The binder in this run covers a patch of helix, strand and loop on a NusG-like N-terminal domain-containing protein from Flavobacteriales, a surface where charged side chains mingle with leucines and a valine.

Target: MNTKNWFVLHTKPRNELKVTERLSAIGIEVYAPTRLEVRQWSDRSKKVEVPLLPSMVLVHLDEQDTSKVFQVTGVVRYLFEQGKRACISNDEVLAMKCYLENKFNIEVKNLSEGDIINVPLLNQDAKILKLQGKKCMARLQSLGAVVSFQLS

Starting nanobody: DVQLVESGGGLVQPGGSLRLSCAYSGSTFGITTVDWYRQAPGKERELVAGITIRRFGGADSTNYADSVKGRFTISRDSAKNTVYLQMNSLKPEDTAVYYCNALWGLYDEAYDYWGQGTQVTVSS

Predicted structure:
Amino acid sequence: MNTKNWFVLHTKPRNELKVTERLSAIGIEVYAPTRLEVRQWSDRSKKVEVPLLPSMVLVHLDEQDTSKVFQVTGVVRYLFEQGKRACISNDEVLAMKCYLENKFNIEVKNLSEGDIINVPLLNQDAKILKLQGKKCMARLQSLGAVVSFQLS
Amino acid sequence: DVQLVESGGGLVQPGGSLRLSCAYSGSTFGITTVDWYRQAPGKERELVAGITIRRFGGADSTNYADSVKGRFTISRDSAKNTVYLQMNSLKPEDTAVYYCNALWGLYDEAYDYWGQGTQVTVSS
């Protein structure tokens, strides 16, 4: 029986990846979704990693082990919803990995800031925060996290 | 800071094989790519193969110069912090010093680091 759940852990700003490494070093499974941004140098492009969930990482833990994260420098607190730690199903995390890391394009017409859309592979509703050309920022209603994606 | 150590170069006959290694150490959590370049005498340094690292999820991806596609394979062993370049069906025109390059990039900072190079010579 799998007793682990995914929880949302707030980190100090710009510490997401350091916290991920530190938690992994003590045996905790962590997911910190990132994107690669292409920047131009004089003779080549370079890729930098940027967190998709600023100041947040996901941790896969049994309920009894949730306090272990506080051994790690850069951890701030868990995200809570309705008096309980926010929890994401294993299937939803798997979908998030596929979606965010494969750079899915979403075909949606007549989209405006404030609209609610269902993010297909995440099966979550998201509220559109900002539209800029083909780029879209949206907040996942259940998780509270902000994601970005391309419109086609 | 990041240190790179190349190994595996040498003398080989045409049609032969070599495997180059690039071991990286230091502040490695920010490395986003590891590339192999080569420079033949009197020529400009050129990209041979590269690997984009996805340590926080996803699969690594690779790219190759047209002149080596199908003959060279780049791969990574994350447990050993090492990138390999398997070079098969070597030709005299593959003769060069091969350099490992690591790109470090997080947020709005980016740096690159170079190894010292390893000589590959393909001749009869």
């Amino acid at each position: 029986m799998n007793t682990k759940n995914w929880f949302v852990l707030h980190t100090k700003p710009r510490n997401e990846l350091k916290v991920t490494e530190r938690l992994s070093a003590i045996g905790i499974e962590v997911y910190a979704p990132t994107r690669l941004e292409v920047r131009q140098w004089s003779d080549r492009s370079k890729k930098v990693e940027v967190p998709l969930l600023p100041s947040m990482v996901l941790v896969h833990l049994d309920e009894q082990d949730t306090s272990k994260v506080f051994q790690v420098t850069g951890v701030v607190r868990y995200l809570f919803e309705q008096g309980k730690r926010a929890c994401i199903s294993n299937d939803e995390v798997l979908a998030m990995k596929c979606y965010l890391e494969n750079k899915f394009n979403i075909e949606v017409k007549n989209l405006s800031e404030g609209d609610i859309i269902n993010v297909p592979l995440l099966n979550q509703d998201a509220k559109i925060l900002k539209l800029q050309g083909k780029k879209c920022m949206a907040r996942l209603q259940s998780l509270g996290a902000v994601v970005s994606f391309q419109l086609s | 800071d990041v240190q790179l150590v190349e190994s595996g170069g040498g003398l080989v006959q045409p049609g032969g094989s070599l495997r180059l290694s690039c071991a990286y150490s230091g502040s490695t959590f920010g490395i986003t790519t590891v590339d192999w370049y080569r420079q033949a005498p009197g020529k400009e340094r050129e990209l041979v193969a590269g690997i984009t690292i996805r340590r926080f999820g996803g699969a690594d991806s690779t790219n190759y110069a047209d002149s080596v596609k199908g003959r060279f394979t780049i791969s990574r062993d994350s447990a050993k912090n090492t990138v390999y370049l398997q070079m098969n069906s070597l030709k005299p025109e593959d003769t060069a010093v091969y350099y490992c390059n690591a790109l470090w990039g997080l947020y709005d900072e980016a740096y690159d680091y170079w190894g010292q190079g390893t000589q590959v010579t393909v001749s009869s």

Every structure and outcome here comes from computation, and none has been checked in the laboratory. Each round is compared with the template, the best design so far. Mutated residues belong to the binder, and the partners they touch belong to the target. Numbering is sequential along each chain, not by an antibody scheme.

## Round 1

Gly58 in CDR2 grazes target Glu101, while Asp112 in CDR3 rests on Trp41 and pairs with Arg44. What happens with threonine in place of Gly58 and arginine in place of Asp112?

Prediction: The modelled interface deteriorates, and no reliable pose emerges. Arginine facing Arg44 probably turns attraction into repulsion, though the threonine may contribute.

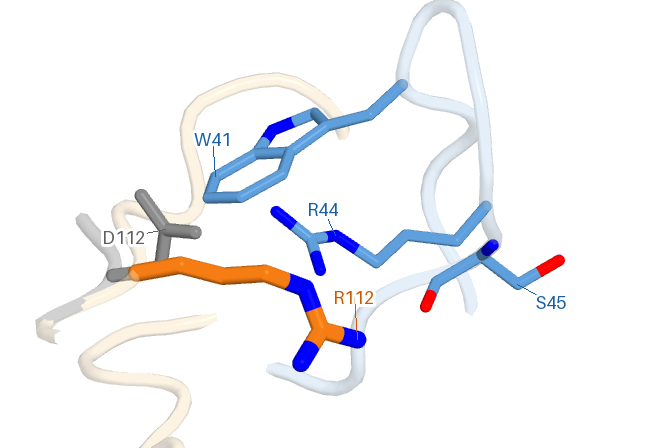
Arginine in place of Asp112, overlaid on the earlier pose near Trp41 and Arg44, with the old side chain gray, the new one orange and target residues blue. The close-ups each come from a single predicted structure, whose polar contacts are dashed; the text follows the consensus of the predictions, so the two can differ.

## Round 2

Arg55 forms a salt bridge with target Glu49, and Gly105 bonds to that residue backbone to backbone. How about tyrosine in place of Arg55 and glutamate in place of Gly105?

Prediction: The pair is computed to be unfavorable. The binder's placement is uncertain, but removing a positive charge and adding a negative one near Glu49 plausibly hurts.

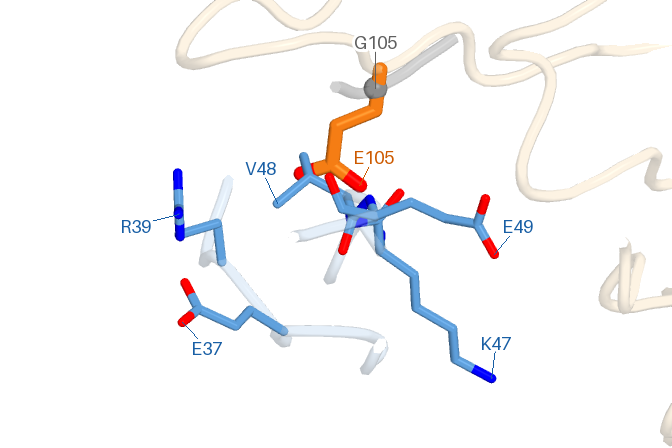
Glutamate in place of Gly105, overlaid on the earlier pose near Val48 and Glu49.

## Round 3

Arg55 pairs with target Glu49, Leu103 lies against Lys46, and Asp108 pairs with Arg14. What follows from lysine in place of Arg55, isoleucine in place of Leu103 and tyrosine in place of Asp108?

Prediction: The design fares about the same, so the template stays. No dependable pose explains the tie.

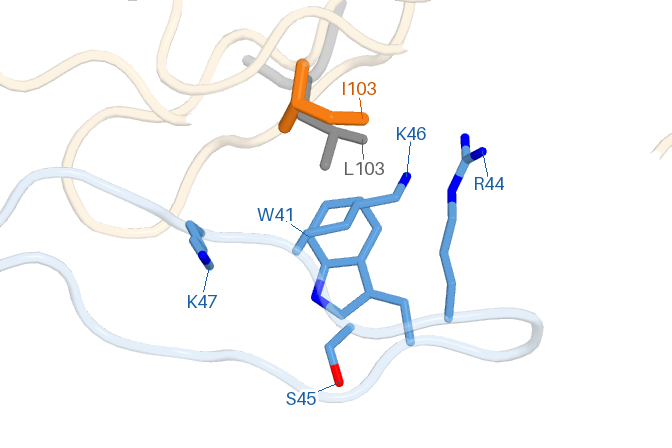
Isoleucine in place of Leu103, near Trp41 and Lys46.

## Round 4

Tyr107 touches target Arg14 and Pro51 and hydrogen-bonds to Arg14, Glu16, Arg39 and Glu49. Ala110 contacts Trp41 and Lys46. What of aspartate in place of Tyr107 and valine in place of Ala110?

Prediction: The modelled interface improves, and both mutations enter the template. Asp107 hydrogen-bonds to the backbone of Glu16, Leu17 and Lys18, while Val110 meets Trp41 and Val48. The aspartate probably caps the start of a helix, where exposed amides welcome a carboxylate, despite Glu16's like charge. Neither mutation is tested alone.

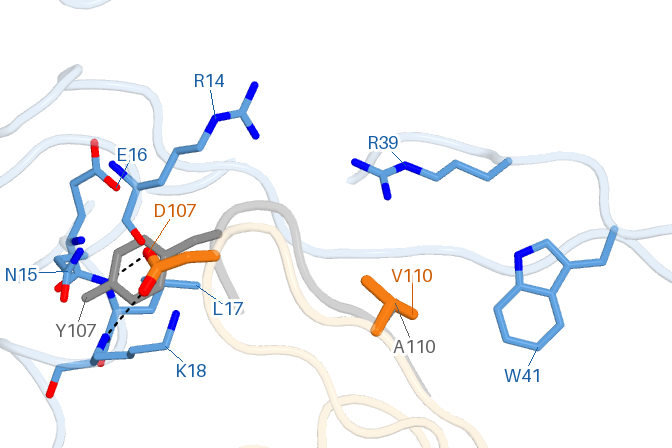
Aspartate in place of Tyr107 and valine in place of Ala110, near Glu16, Leu17, Lys18 and Trp41, with the old binder overlaid on the new pose.

## Round 5

Phe56 leans on target Thr20, and Asp108 now touches Arg14 and pairs with Lys18. How do leucine in place of Phe56 and asparagine in place of Asp108 fare?

Prediction: They are computed to be strongly unfavorable, with no trustworthy pose. Losing the ring, the charge or both could be responsible.

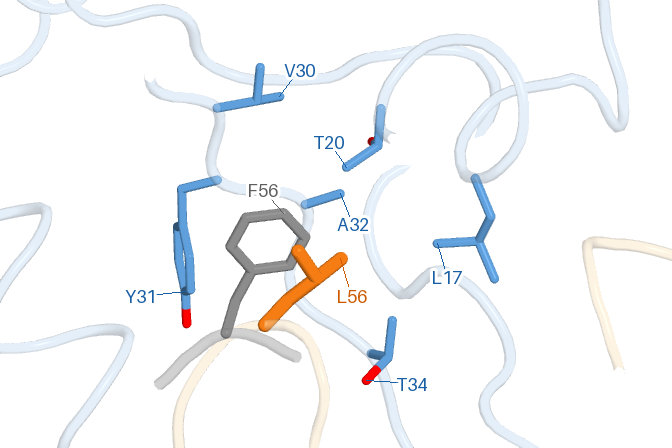
Leucine in place of Phe56, near Thr20, Tyr31 and Ala32.

## Round 6

Trp104 has no consistent target partner, while Asp107 holds the backbone of Glu16 through Lys18. What comes of asparagine in place of Trp104 and tyrosine in place of Asp107?

Prediction: The modelled interface deteriorates sharply, and the pose is unresolved. Tyrosine presumably cannot cap the helix, and Trp104 might support the loop's shape.

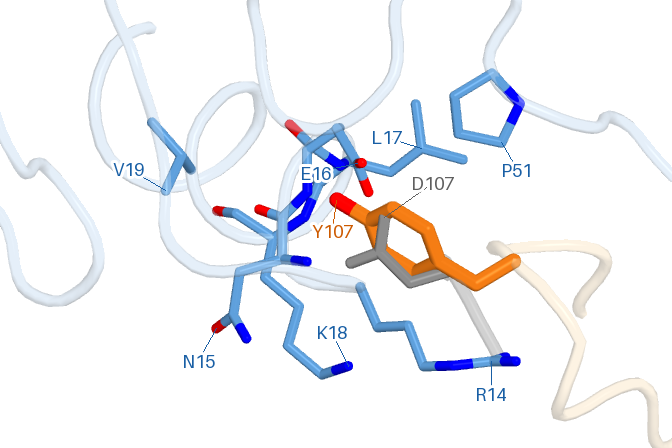
Tyrosine in place of Asp107, overlaid on the earlier pose near Glu16, Leu17 and Lys18.

## Round 7

Thr32 in CDR1 sits against target Glu49, and Phe56 against Thr20. What about aspartate in place of Thr32 and tryptophan in place of Phe56?

Prediction: This combination is computed to be highly unfavorable and cannot be placed reliably. Aspartate may repel Glu49, and the larger ring may not fit.

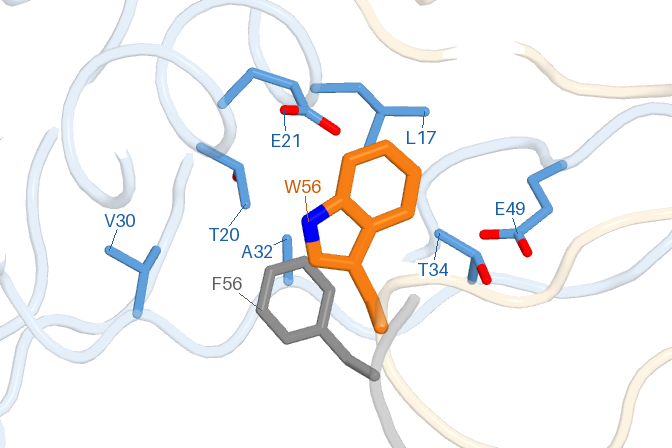
Tryptophan in place of Phe56, near Leu17, Thr20 and Ala32.

## Round 8

Phe29 covers target Thr20 and Glu21, and Phe56 also touches Thr20. What do leucine in place of Phe29 and glycine in place of Phe56 do?

Prediction: The modelled interface deteriorates greatly, leaving no clear pose. Glycine likely leaves a gap beside Thr20, although the leucine's share is unknown.

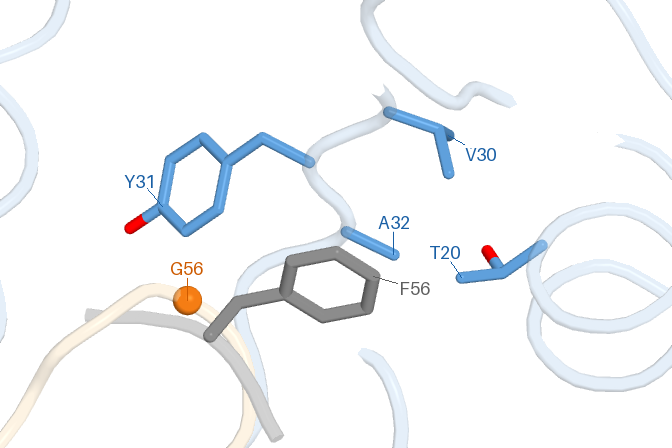
Glycine in place of Phe56, near Thr20, Tyr31 and Ala32.

## Round 9

Arg55 pairs with target Glu49, Gly58's backbone bonds to Glu101, and Val110 touches Trp41 and Val48. Where do lysine in place of Arg55, arginine in place of Gly58 and glutamine in place of Val110 lead?

Prediction: The set is computed to be strongly favorable and becomes the template. Arg58 hydrogen-bonds to Thr34 and forms a salt bridge with Glu101. Lys55 lies against Glu49, and Gln110 keeps the Val48 contact. Arginine's reach and charge are the likeliest source of the gain, but the credit cannot be separated.

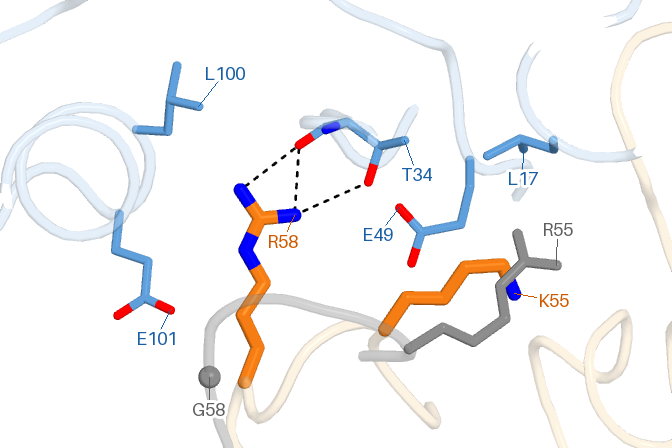
Arginine in place of Gly58 and lysine in place of Arg55, near Thr34, Glu49 and Glu101.

## Round 10

Thr33 touches target Lys47, Ile53 brushes Glu49, and Leu103 contacts Lys46. What is the effect of alanine in place of Thr33, threonine in place of Ile53 and isoleucine in place of Leu103?

Prediction: The modelled interface deteriorates. Ile103 adds Trp41 and Thr53 still brushes Glu49, but Ala33 loses Lys47. Binder Arg58 also drops a hydrogen bond to Thr34, and Asp108 its bridge to Arg14. These losses seem to outweigh the gains.

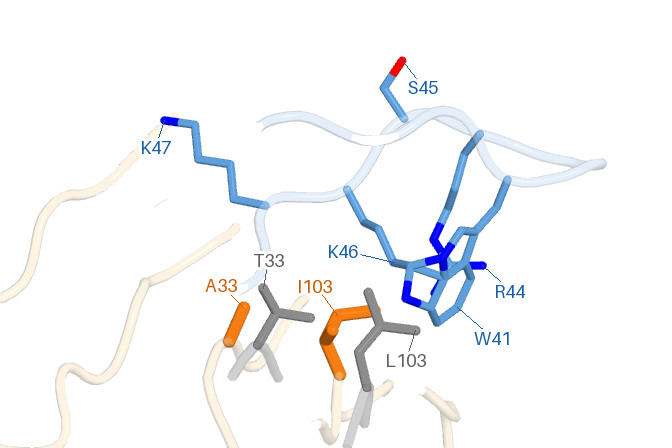
Isoleucine in place of Leu103 and alanine in place of Thr33, near Trp41, Lys46 and Lys47.

## Round 11

Leu103 rests on target Lys46, and Asp107 bonds to the start of the helix. How does the design respond to asparagine in place of Leu103 and threonine in place of Asp107?

Prediction: The modelled interface holds level, and the template is kept. Asn103 still touches Lys46. Thr107 gives up the helix for backbone bonds to Arg39 and Glu49, and binder Gly105 also bonds to Glu49, while Arg58 and Asp108 lose salt bridges. CDR3 apparently has a second, comparable way to sit.

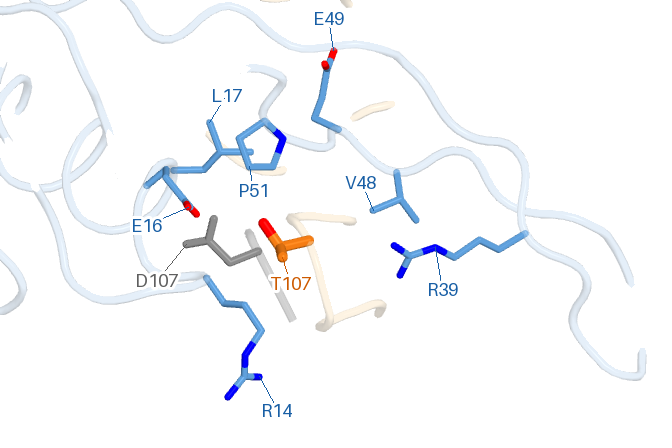
Threonine in place of Asp107, near Arg14, Arg39 and Glu49.

## Round 12

Arg54 lies on target Leu36 and pairs with Glu49, and Asp107 sits near Arg14 and Lys18. What results from glutamine in place of Arg54 and arginine in place of Asp107?

Prediction: The change is computed to be very unfavorable, with no settled pose. Glutamine forfeits a salt bridge, and arginine probably suits neither the helix's amides nor its positive neighbors.

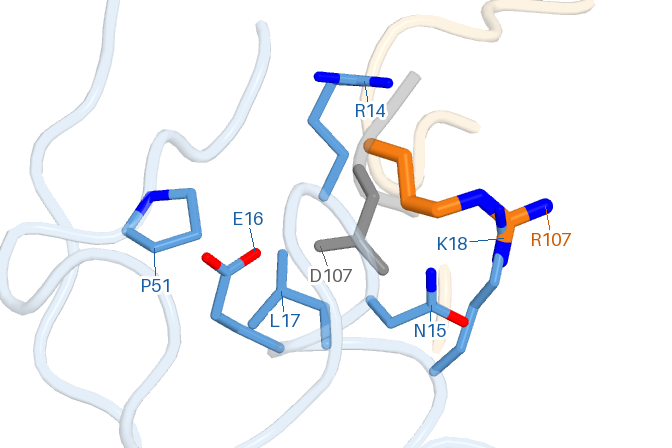
Arginine in place of Asp107, overlaid on the earlier pose near Arg14, Glu16 and Lys18.

## Round 13

Phe29 contacts target Thr20 and Glu21, and Leu103 contacts Lys46. What happens with glutamate in place of Phe29 and serine in place of Leu103?

Prediction: The modelled interface improves, and both mutations are carried forward. Glu29 touches Glu21, and Ser103 only skims Lys46, which hardly explains the gain. The benefit may be indirect: binder Lys55 now pairs with Glu21, and Asp112 with Lys46.

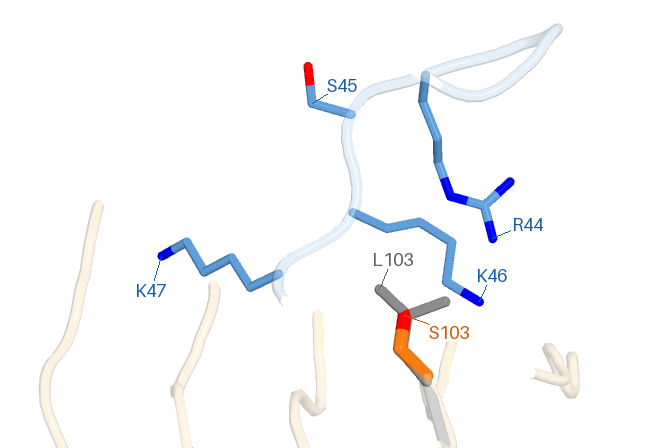
Serine in place of Leu103, near Arg44 and Lys46.

## Round 14

Ser103 skims target Lys46, Leu106 lies across Leu17, Lys18 and Glu21, and Asp108 touches Arg14 and pairs with Lys18. How about asparagine in place of Ser103, threonine in place of Leu106 and valine in place of Asp108?

Prediction: Together they are computed to be markedly unfavorable, and the pose is uncertain. Since Asn103 appears in an earlier tie, suspicion falls on lost packing and charge along the helix.

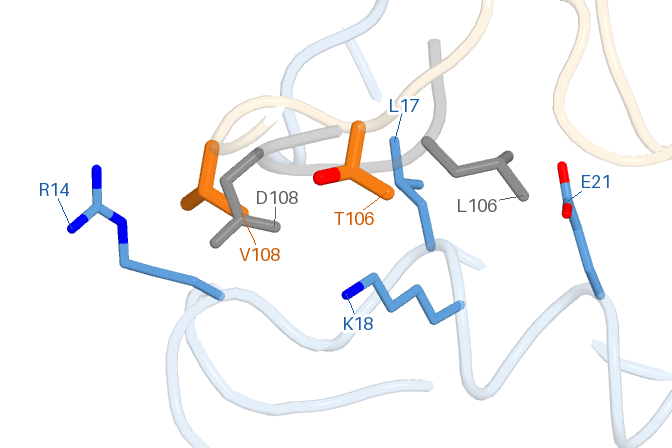
Threonine in place of Leu106 and valine in place of Asp108, near Arg14, Leu17 and Lys18.

## Round 15

Thr32 grazes target Leu36 and Lys47, Phe56 nestles against Thr20, Tyr31 and Ala32, and Asp107 bonds to the helix backbone. What of serine in place of Thr32, tyrosine in place of Phe56 and glutamate in place of Asp107?

Prediction: The modelled interface deteriorates steeply, without a credible pose. An added hydroxyl may crowd the site around position 56, or the longer acid may overshoot the helix.

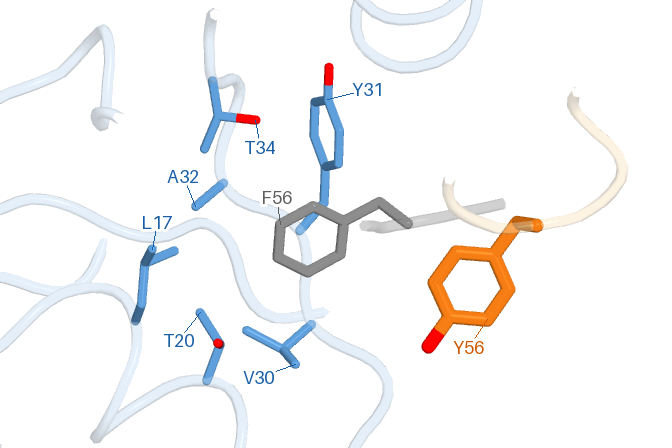
Tyrosine in place of Phe56, overlaid on the earlier pose near Thr20, Tyr31 and Ala32.

## Round 16

Glu29 touches target Glu21, Arg58 bonds to Thr34 and lies on Leu100 and Glu101, and Asp108 pairs with Lys18. What follows from aspartate in place of Glu29, alanine in place of Arg58 and tyrosine in place of Asp108?

Prediction: The trio is computed to be strongly unfavorable, and its placement is doubtful. Alanine cannot span arginine's partners, which is one plausible cause among the three.

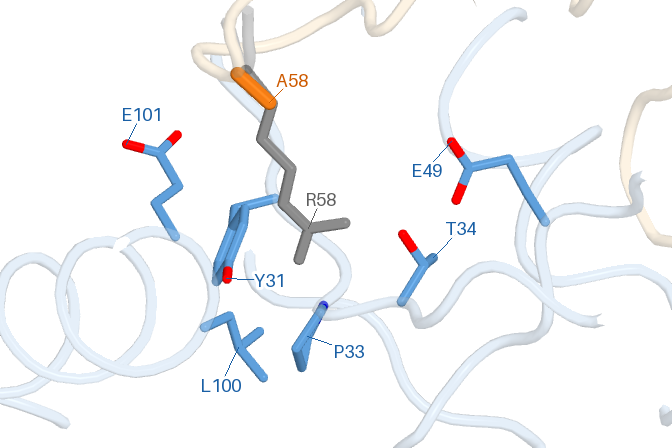
Alanine in place of Arg58, overlaid on the earlier pose near Thr34, Leu100 and Glu101.

## Round 17

Glu29 rests on target Glu21, and Ser103 brushes Lys46. How do aspartate in place of Glu29 and aspartate in place of Ser103 fare?

Prediction: The modelled interface deteriorates severely, with no reliable pose. The earlier contacts do not explain this, since an acid near Lys46 looks reasonable.

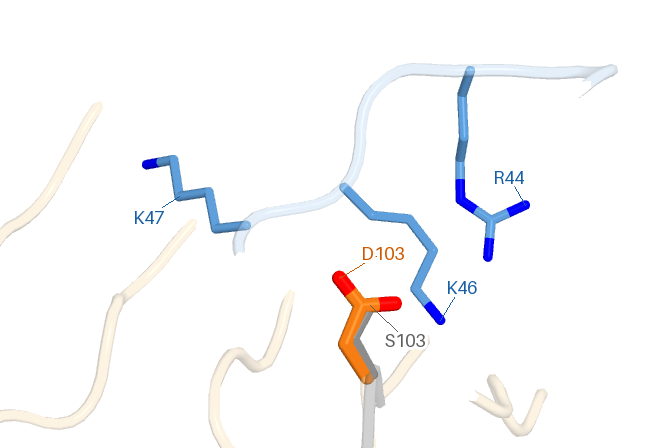
Aspartate in place of Ser103, overlaid on the earlier pose near Arg44 and Lys46.

## What the target asks of a binder

The best design is the template from round 13, carrying Glu29, Lys55, Arg58, Ser103, Asp107 and Gln110. Its interface is confidently modelled and computed to be far more favorable than the starting one.

Final nanobody: DVQLVESGGGLVQPGGSLRLSCAYSGSTEGITTVDWYRQAPGKERELVAGITIRKFGRADSTNYADSVKGRFTISRDSAKNTVYLQMNSLKPEDTAVYYCNASWGLDDEQYDYWGQGTQVTVSS

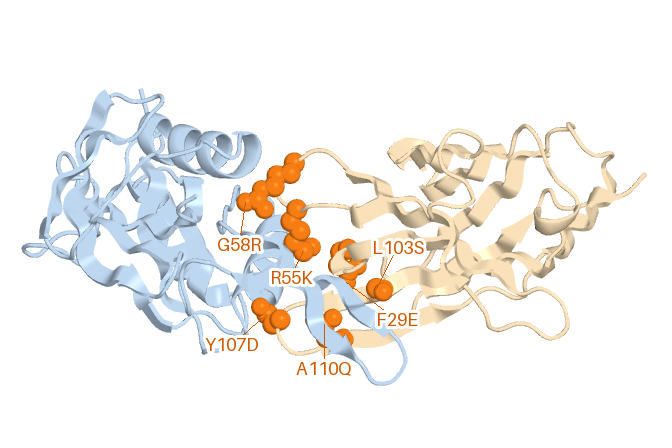
The final complex, with the target pale blue, the binder pale orange and side chains that differ from the start as orange spheres.

In CDR2, the predictions favor long, positive side chains: Arg54 and Lys55 for target Glu49 and Glu21, and Arg58 reaching Thr34, Leu100 and Glu101. They also favor Phe56 against target Thr20, Tyr31 and Ala32, since every design replacing it fares far worse, though always alongside other mutations.

In CDR3, they favor hydrophobic Leu106 on the target helix and a short acid at 107 to cap it, with threonine a possible alternative. Binder acids at 108, 109 and 112 complement target Lys18, Arg44 and Lys46. Positions 29 and 103 do not appear to need hydrophobic bulk.

The predictions argue against long or bulky replacements for Asp107, arginine at 112, extra acids near target Glu49, and aspartate at 29, each judged only in combination with other mutations.